# Editing a nanobody against a tetratricopeptide repeat protein

The target is a tetratricopeptide repeat protein from *Rotaria sordida*, possibly a single domain of it: MMYFNLARLYYRQENWTTALQIFQKSLNMVFEQDQQHPQLAEICNCLGLTYAHRKDCLKAEHYHRLDVEGAEKILPYDHPDLQRYQYQLEITLLQLNRIGIQHS

The starting binder is a nanobody (VHH): DVQLVESGGGSVQAGGSLRLSCAASGKTSSIKAMGWFRQAPGKEREGVAAGLTKNGKTYYADSVKGRFTVSLDNAENTVYLQMNSLKPEDTALYYCAAVEHYLREYLKPRRYLYWGQGTQVTVSS

Here is the predicted structure of the unmutated complex.
């Protein structure tokens, strides 16, 4: 995916704002192509990580819940990628609890 | 970010009608879907109706099909819920919600990132 690789380049440069814009564009384009595309979970994961760098823990939680949910549909319960997504969600939930924000 | 404000709630007798409105402000050009959700006391929040900003496609819970109509006014960044043939079991706090990406299952609350404060609808027998 052209946009996904471009967004990751900006992510590595710590240009979070540009990375988010391009990750979001990639998510929407891949979804329109195939609503069950395997890459959707990884794009959501990258969005969650990028929002976490911007200290937007509520949006990070939103996208990490989406990446776990999407991966659970296609990966076995012990797959390393699913375990990585689950771990990143747990870190985000701990951060939200520490600052007193509860998810609904 | 997006802010959502609901209005139009109230009390009505069974068989009556109400029209809810939800005005969006802020970064509204990014919104891809808007929906209506409701929560009765002691129950979980459930999806009622939703619409896509791109093509106007709509989704309805089976319990409201044929009675409720969702519509979007993209020029005013407003979503409406026309509720006809109201029943006592429609009594709930109704929430407007929005999200900036496409995904499946537009009646699931977890698909939505932005939420309003809710407006109360009460239907008496």
């Amino acid at each position: 995916m052209m946009y996904f690789n471009l967004a990751r380049l900006y992510y590595r440069q710590e240009n979070w704002t540009t990375a988010l814009q391009i990750f979001q564009k990639s998510l929407n384009m891949v979804f329109e192509q195939d609503q069950q595309h395997p890459q959707l979970a990884e794009i959501c994961n990258c969005l969650g990580l990028t929002y976490a760098h911007r200290k937007d823990c509520l949006k990070a939680e939103h996208y990490h819940r989406l990446d776990v949910e999407g991966a659970e549909k296609i990966l076995p319960y012990d797959h390393p990628d699913l375990q990585r997504y689950q771990y990143q969600l747990e870190i985000t939930l701990l951060q939200l609890n520490r600052i007193g924000i509860q998810h609904s | 970010d997006v802010q959502l404000v609901e209005s139009g709630g109230g009390s009505v007798q069974a068989g009556g009608s109400l029209r809810l409105s939800c005005a969006a402000s802020g970064k509204t050009s990014s919104i891809k879907a808007m929906g209506w959700f409701r929560q009765a006391p002691g129950k979980e929040r459930e999806g009622v109706a939703a619409g896509l900003t791109k093509n106007g496609k709509t989704y309805y819970a089976d319990s409201v099909k044929g009675r409720f109509t969702v519509s979007l006014d993209n020029a005013e960044n407003t979503v409406y819920l026309q509720m006809n043939s109201l029943k006592p079991e429609d009594t709930a706090l109704y929430y407007c919600a929005a999200v900036e990406h496409y995904l499946r299952e537009y009646l699931k609350p977890r698909r939505y990132l932005y939420w309003g404060q809710g407006t109360q609808v009460t239907v008496s027998s």

All structures and binding outcomes here come from computation, not from experiment. Residues are numbered sequentially along each chain, not by an antibody scheme.

The site lies on the target's helices, where Leu27, Phe31, Leu58, His62, Tyr63 and Leu66 offer nonpolar and ring surfaces among the charged Lys59, Arg65, Glu69 and Lys73. The nanobody reaches it mainly through its third binding loop, CDR3. Each variant is made from, and compared with, the working design, meaning the best design so far.

## R110L

Problem: How does the binder fare with leucine in place of Arg110 in CDR3?

Solution: The calculation disfavors this edit, and it is dropped. Arg110 lies against target Arg65, bringing two positive charges together. Leucine would remove that repulsion, yet the variant has no reliably predicted placement on the target, so its contacts cannot explain the result.

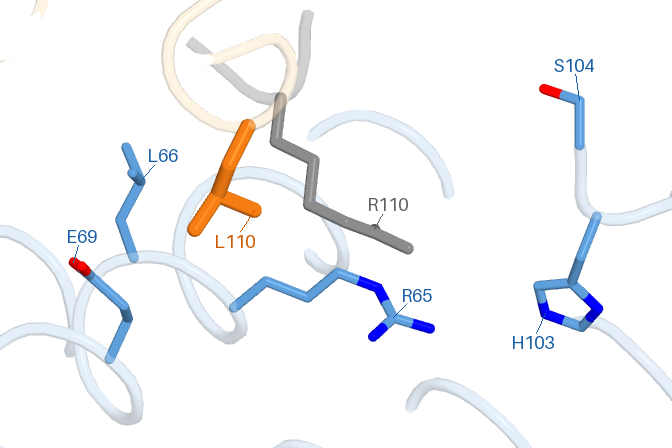
R110L is shown near target Arg65, Leu66 and Glu69, with the old side chain gray, the new one orange and target residues blue. These views use one predicted model apiece and draw its polar contacts as dashes; the text counts only contacts that most of the models share.

## E105Y

Problem: What happens when Glu105 in CDR3 becomes tyrosine?

Solution: This edit is also disfavored, so the starting design stays. Binder Glu105 sits near another negative charge, target Glu69. Tyrosine is neutral, but no dependable complex emerges. Removing one like-charge pair is evidently not enough here.

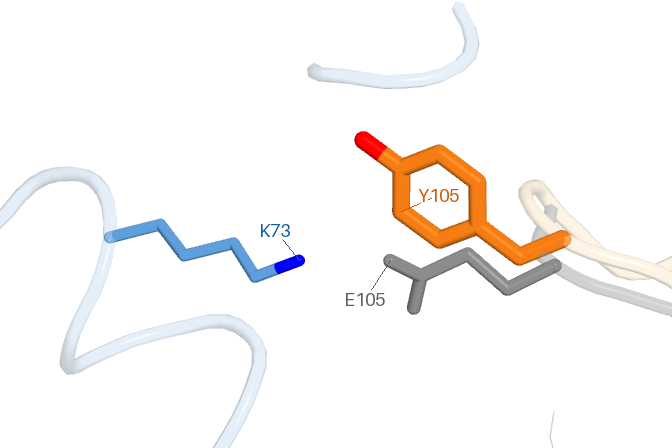
E105Y is shown beside target Lys73.

## R104G+E105Y+R110L+R111G

Problem: What if both preceding edits are combined with glycines in place of Arg104 and Arg111 in CDR3?

Solution: The calculation favors the combination, which becomes the working design. Binder Tyr105 now rests on target Leu66 and Glu69 and hydrogen-bonds to Lys73. Binder Leu110 lies across target Arg65, Leu66 and Glu69 without the former repulsion.

The glycines make only faint contact. Binder position 104 gives up its packing against target Phe31 and Gln35. Position 111 loses its contact with target Leu66 and its salt bridge to Glu69, but no longer holds a positive charge near Lys73. Elsewhere, binder Leu103 trades target Leu66 for Leu27, and binder Tyr102 loses a backbone hydrogen bond to target Asn28 and contact with Glu32.

The glycines may give the loop room and flexibility to seat tyrosine and leucine, each disfavored alone. No single edit can take the credit.

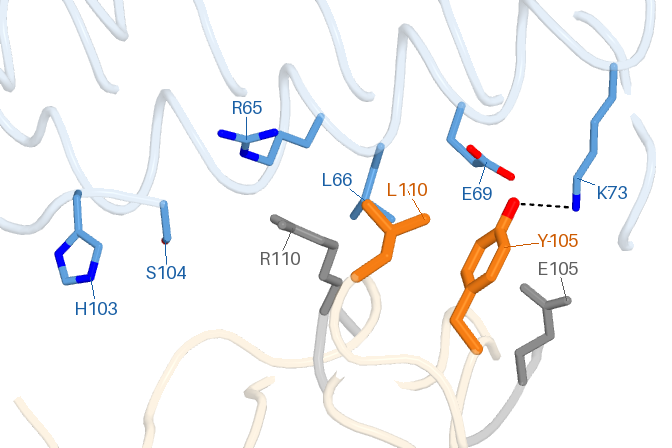
R110L and E105Y are shown with target Arg65, Leu66, Glu69 and Lys73.

## L113P

Problem: What does proline do in place of Leu113, near the end of CDR3?

Solution: It is strongly disfavored and is not kept. Leu113 sits against target Lys59 and His62, whereas the proline variant cannot be placed with confidence. Proline reaches less far and restricts the backbone, either of which could disturb this contact.

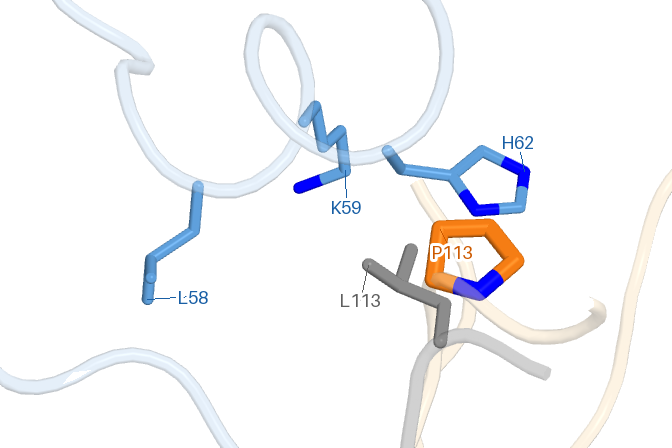
L113P is shown with target Leu58, Lys59 and His62.

## H101Y+L103V+G104V+Y112S

Problem: How does CDR3 respond to a new tyrosine, two valines and a serine?

Solution: The calculation heavily disfavors the set, leaving the working design unchanged. Binder His101 hydrogen-bonds to target His62 and meets Tyr63, while binder Leu103 covers target Leu27 and Phe31. The other two positions hardly engage. The variant's placement is uncertain; disrupting His101 or Leu103 is a plausible cause, but neither is tested alone.

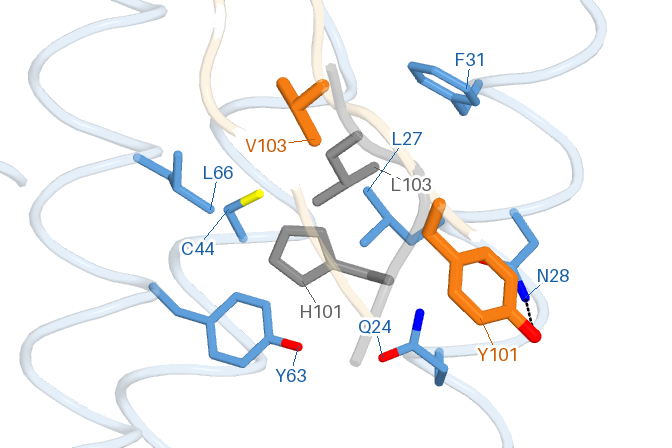
H101Y and L103V are shown near target Leu27, Asn28, Phe31, Tyr63 and Leu66.

## Y102N

Problem: What follows when Tyr102 in CDR3 becomes the smaller asparagine?

Solution: The edit is favored and carried forward. Tyr102 only grazes target Phe31 in the working design, and Asn102 makes no lasting target contact. Binder His101 even loses its hydrogen bond to target His62 and its contact with Tyr63. The contacts do not explain this gain.

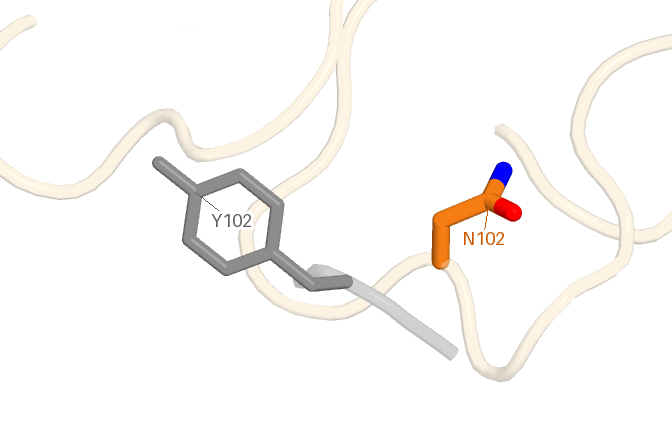
Y102N is shown with no target residue close enough to draw.

## L113F

Problem: How does phenylalanine compare with leucine at CDR3 position 113?

Solution: The calculation favors phenylalanine, and it joins the working design. Phe113 keeps leucine's contacts with target Lys59 and His62 and also reaches Leu58, so its broad ring probably covers this patch more fully. Target Lys59 changes partners too, gaining a salt bridge to binder Glu100 and a hydrogen bond to binder Tyr114 while losing its salt bridge to framework Asp1.

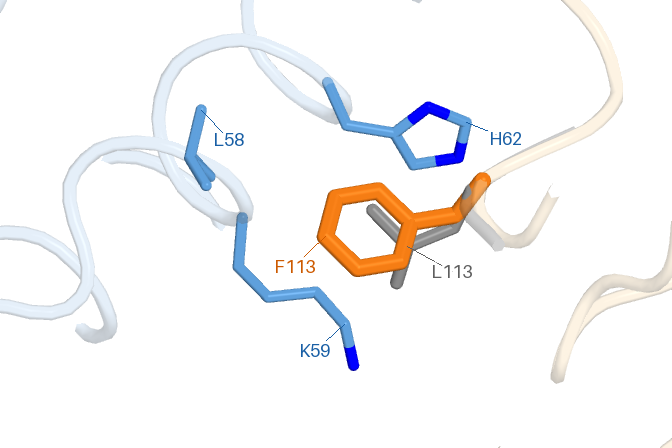
L113F is shown with target Leu58, Lys59 and His62.

## L103S+Y105S+L110I+F113I

Problem: What comes of placing two serines and two isoleucines in CDR3?

Solution: The variant is strongly disfavored and set aside. Together, the four original side chains cover much of the site, including target Leu27, Phe31, Leu58 and Leu66. No trustworthy complex is predicted after the swap. Serine offers little nonpolar surface and isoleucine branches close to the backbone, so both coverage and fit may suffer.

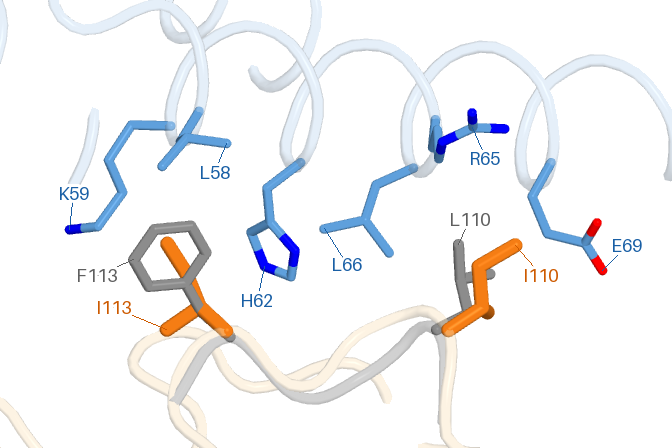
L110I and F113I are laid onto the earlier design's pose, near target Leu58, Lys59, His62, Arg65, Leu66 and Glu69.

## K54S+G104R+L110S+F113L

Problem: What if Arg104 and Leu113 return, with serines at position 54 in CDR2 and 110 in CDR3?

Solution: These edits are disfavored by a wide margin, and none is kept. Binder Lys54 has no consistent target partner and Gly104 merely brushes target Phe31, but binder Leu110 and Phe113 both make broad contact. Shrinking those two, or restoring bulk at 104, might be responsible. The new arrangement is too uncertain to tell.

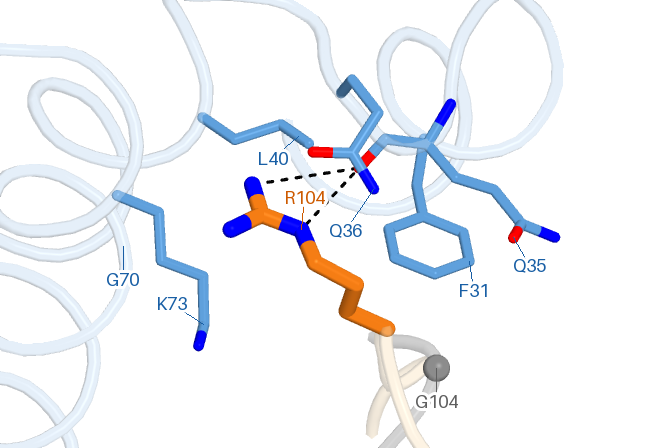
G104R is shown near target Phe31, Gln35, Gly70 and Lys73.

## Y105E

Problem: How does the working design fare with glutamate restored at CDR3 position 105?

Solution: The calculation strongly disfavors the reversal, so Tyr105 stays. Its ring rests on target Leu66 and Glu69. Glutamate gains a salt bridge to target Lys73, but gives up that packing and brings a negative charge near Glu69. The salt bridge apparently cannot repay those costs in this loop, although glutamate is preferred in the starting loop.

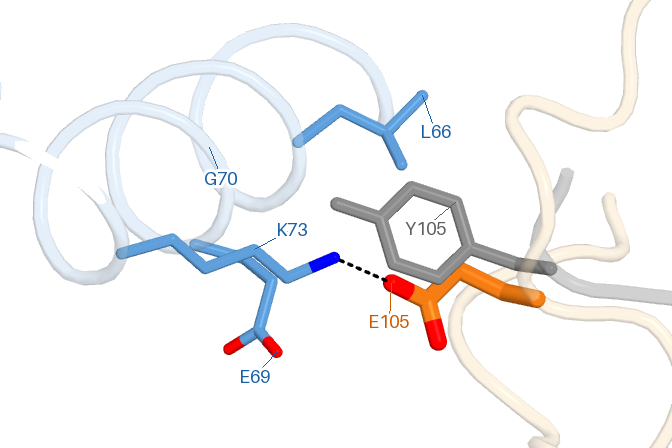
Y105E is shown with target Leu66, Glu69, Gly70 and Lys73.

## E100Q+Y106D+Y112R+F113P

Problem: What is the effect of three charge changes and a proline in CDR3?

Solution: The set is heavily disfavored and discarded. It removes the charge that pairs binder Glu100 with target Lys59, along with the Phe113 ring. Binder Tyr106 and Tyr112 only skim the target. The variant finds no convincing placement, and proline is a reasonable suspect, given its earlier result alone.

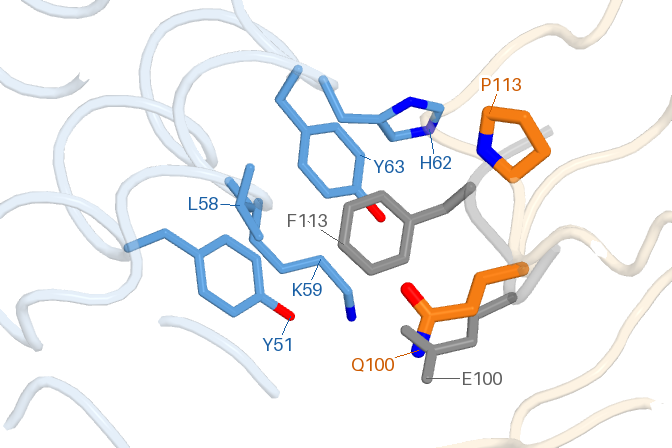
F113P and E100Q are laid onto the earlier design's pose, near target Tyr51, Leu58, Lys59, His62 and Tyr63.

## L110Y

Problem: What happens when Leu110 in CDR3 becomes tyrosine?

Solution: Tyrosine is disfavored, and leucine remains. Leu110 spans target Arg65, Leu66 and Glu69, whereas Tyr110 retains only Glu69. New hydrogen bonds from binder His101 to target Asn28 and Tyr63 do not reverse the verdict. The larger ring seems to fit this spot less well.

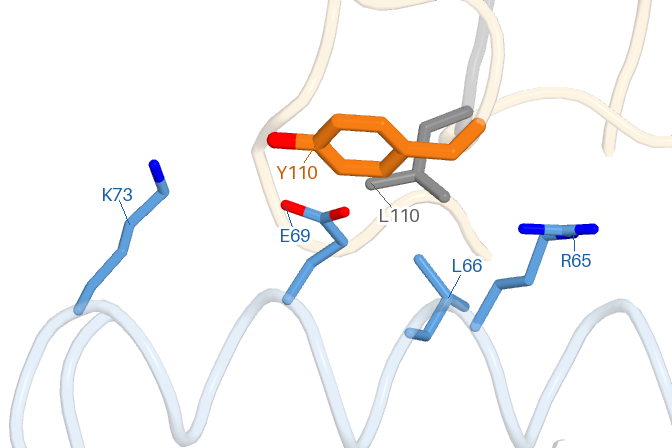
L110Y is shown with target Arg65, Leu66, Glu69 and Lys73.

## Y114A

Problem: How does alanine fare in place of Tyr114, at the end of CDR3?

Solution: The calculation disfavors it sharply, so tyrosine is retained. Tyr114 hydrogen-bonds to target Lys59, and the alanine variant has no well-defined position on the target. The loss may reflect that bond, the ring's support of the loop, or both.

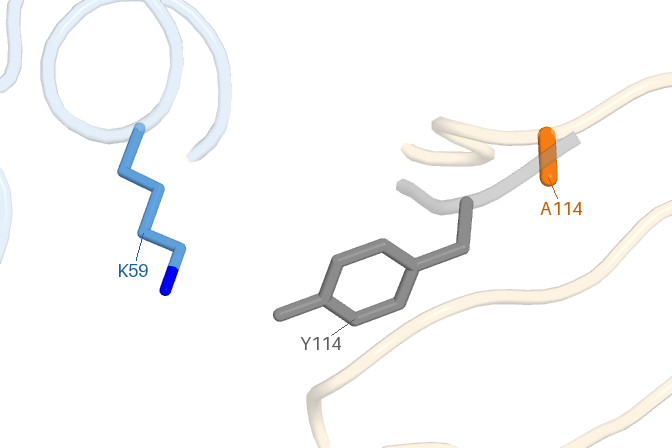
Y114A is shown beside target Lys59.

## N102Y+G104S+Y106V+Y112N

Problem: What if Tyr102 returns to CDR3 alongside a serine, a valine and an asparagine?

Solution: This variant is strongly disfavored and goes no further. Binder Asn102, Gly104 and Tyr106 only brush target Phe31, as binder Tyr112 does target His62. Such light contacts do not explain why a reliable complex is no longer predicted. These positions may instead help shape the loop.

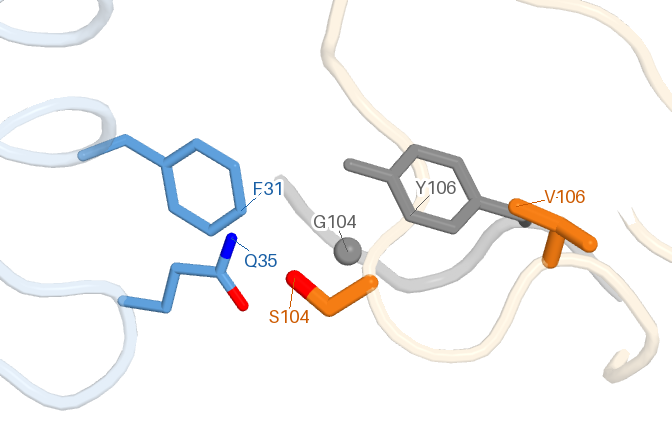
G104S and Y106V are laid onto the earlier design's pose, near target Phe31 and Gln35.

## K32Y+V99A+Y106N+Y112F

Problem: What results from tyrosine in CDR1, together with alanine, asparagine and phenylalanine in CDR3?

Solution: The calculation is essentially indifferent, so the working design stands. Binder Tyr32 settles against target Asn28, which lysine only grazed, while Ala99 loses valine's faint contact with target His62. Binder Asn106 and Phe112 remain peripheral. Binder Tyr105 shifts from target Leu66 and Glu69 to Phe31 and Gln35, so gains and losses may cancel.

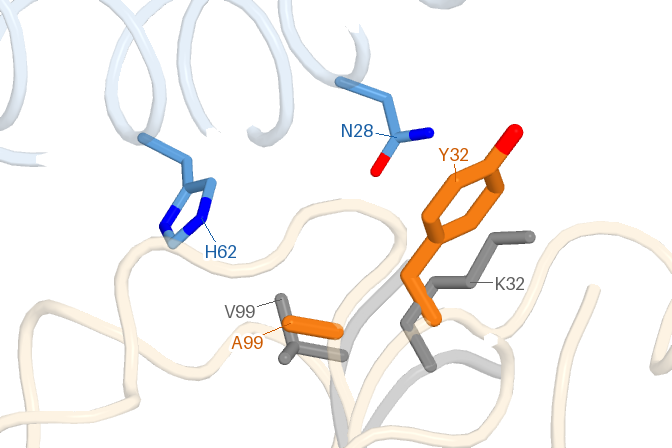
K32Y and V99A are shown with target Asn28 and His62.

## G104E+Y105F+Y112R+F113L

Problem: How does CDR3 fare with two new charges, phenylalanine at 105 and leucine at 113?

Solution: The combination is strongly disfavored and is not adopted. It adds charge at two lightly contacting positions, removes the hydroxyl from the ring that meets target Leu66 and Glu69, and undoes the edit that reached target Leu58. With no dependable structure for the variant, these effects cannot be separated.

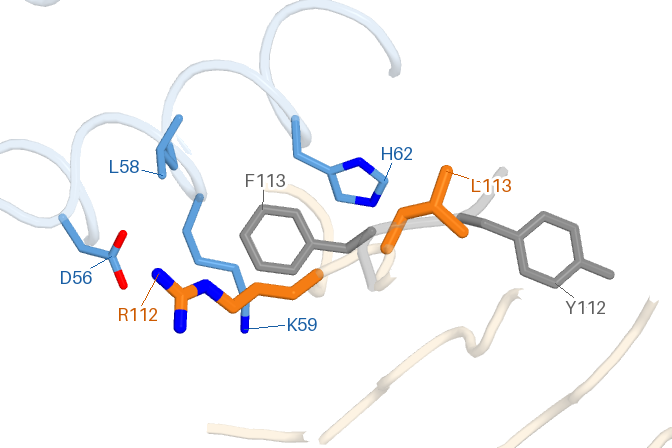
F113L and Y112R are laid onto the earlier design's pose, near target Asp56, Leu58, Lys59 and His62.

## The resulting design

The best design carries Y102N+R104G+E105Y+R110L+R111G+L113F: DVQLVESGGGSVQAGGSLRLSCAASGKTSSIKAMGWFRQAPGKEREGVAAGLTKNGKTYYADSVKGRFTVSLDNAENTVYLQMNSLKPEDTALYYCAAVEHNLGYYLKPLGYFYWGQGTQVTVSS

The calculation strongly favors it over the start and predicts its interface with confidence. In this model, binder His101 again hydrogen-bonds to target His62 and lies against Tyr63 and Leu66.

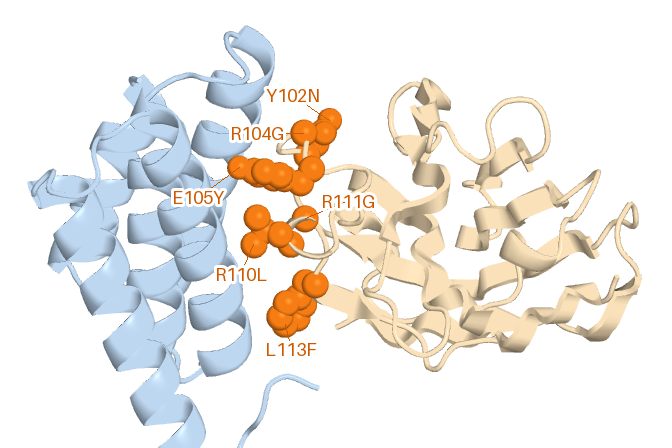
The final complex is shown with the target pale blue, the binder pale orange and side chains that differ from the start as orange spheres.

## What this target wants from a binder

The predictions favor a CDR3 that lays uncharged side chains across the helices. Single edits support tyrosine at binder position 105 against target Leu66 and Glu69, leucine at 110 across target Arg65, Leu66 and Glu69, phenylalanine at 113 over target Leu58, Lys59 and His62, and tyrosine at 114 hydrogen-bonded to target Lys59. The gains at 105 and 110 appear in a loop with glycines at 104 and 111.

The modelled interface also uses an acidic side chain at binder position 100 to pair with target Lys59, histidine at 101 beside target His62, and leucine at 103 on target Leu27, Phe31 and Leu66. These three are edited only in groups, so their individual roles are less certain.

In this loop, the predictions favor asparagine over tyrosine at 102. They argue against glutamate at 105, tyrosine at 110, proline at 113 and alanine at 114, and against assuming that a lightly contacting position is free to change.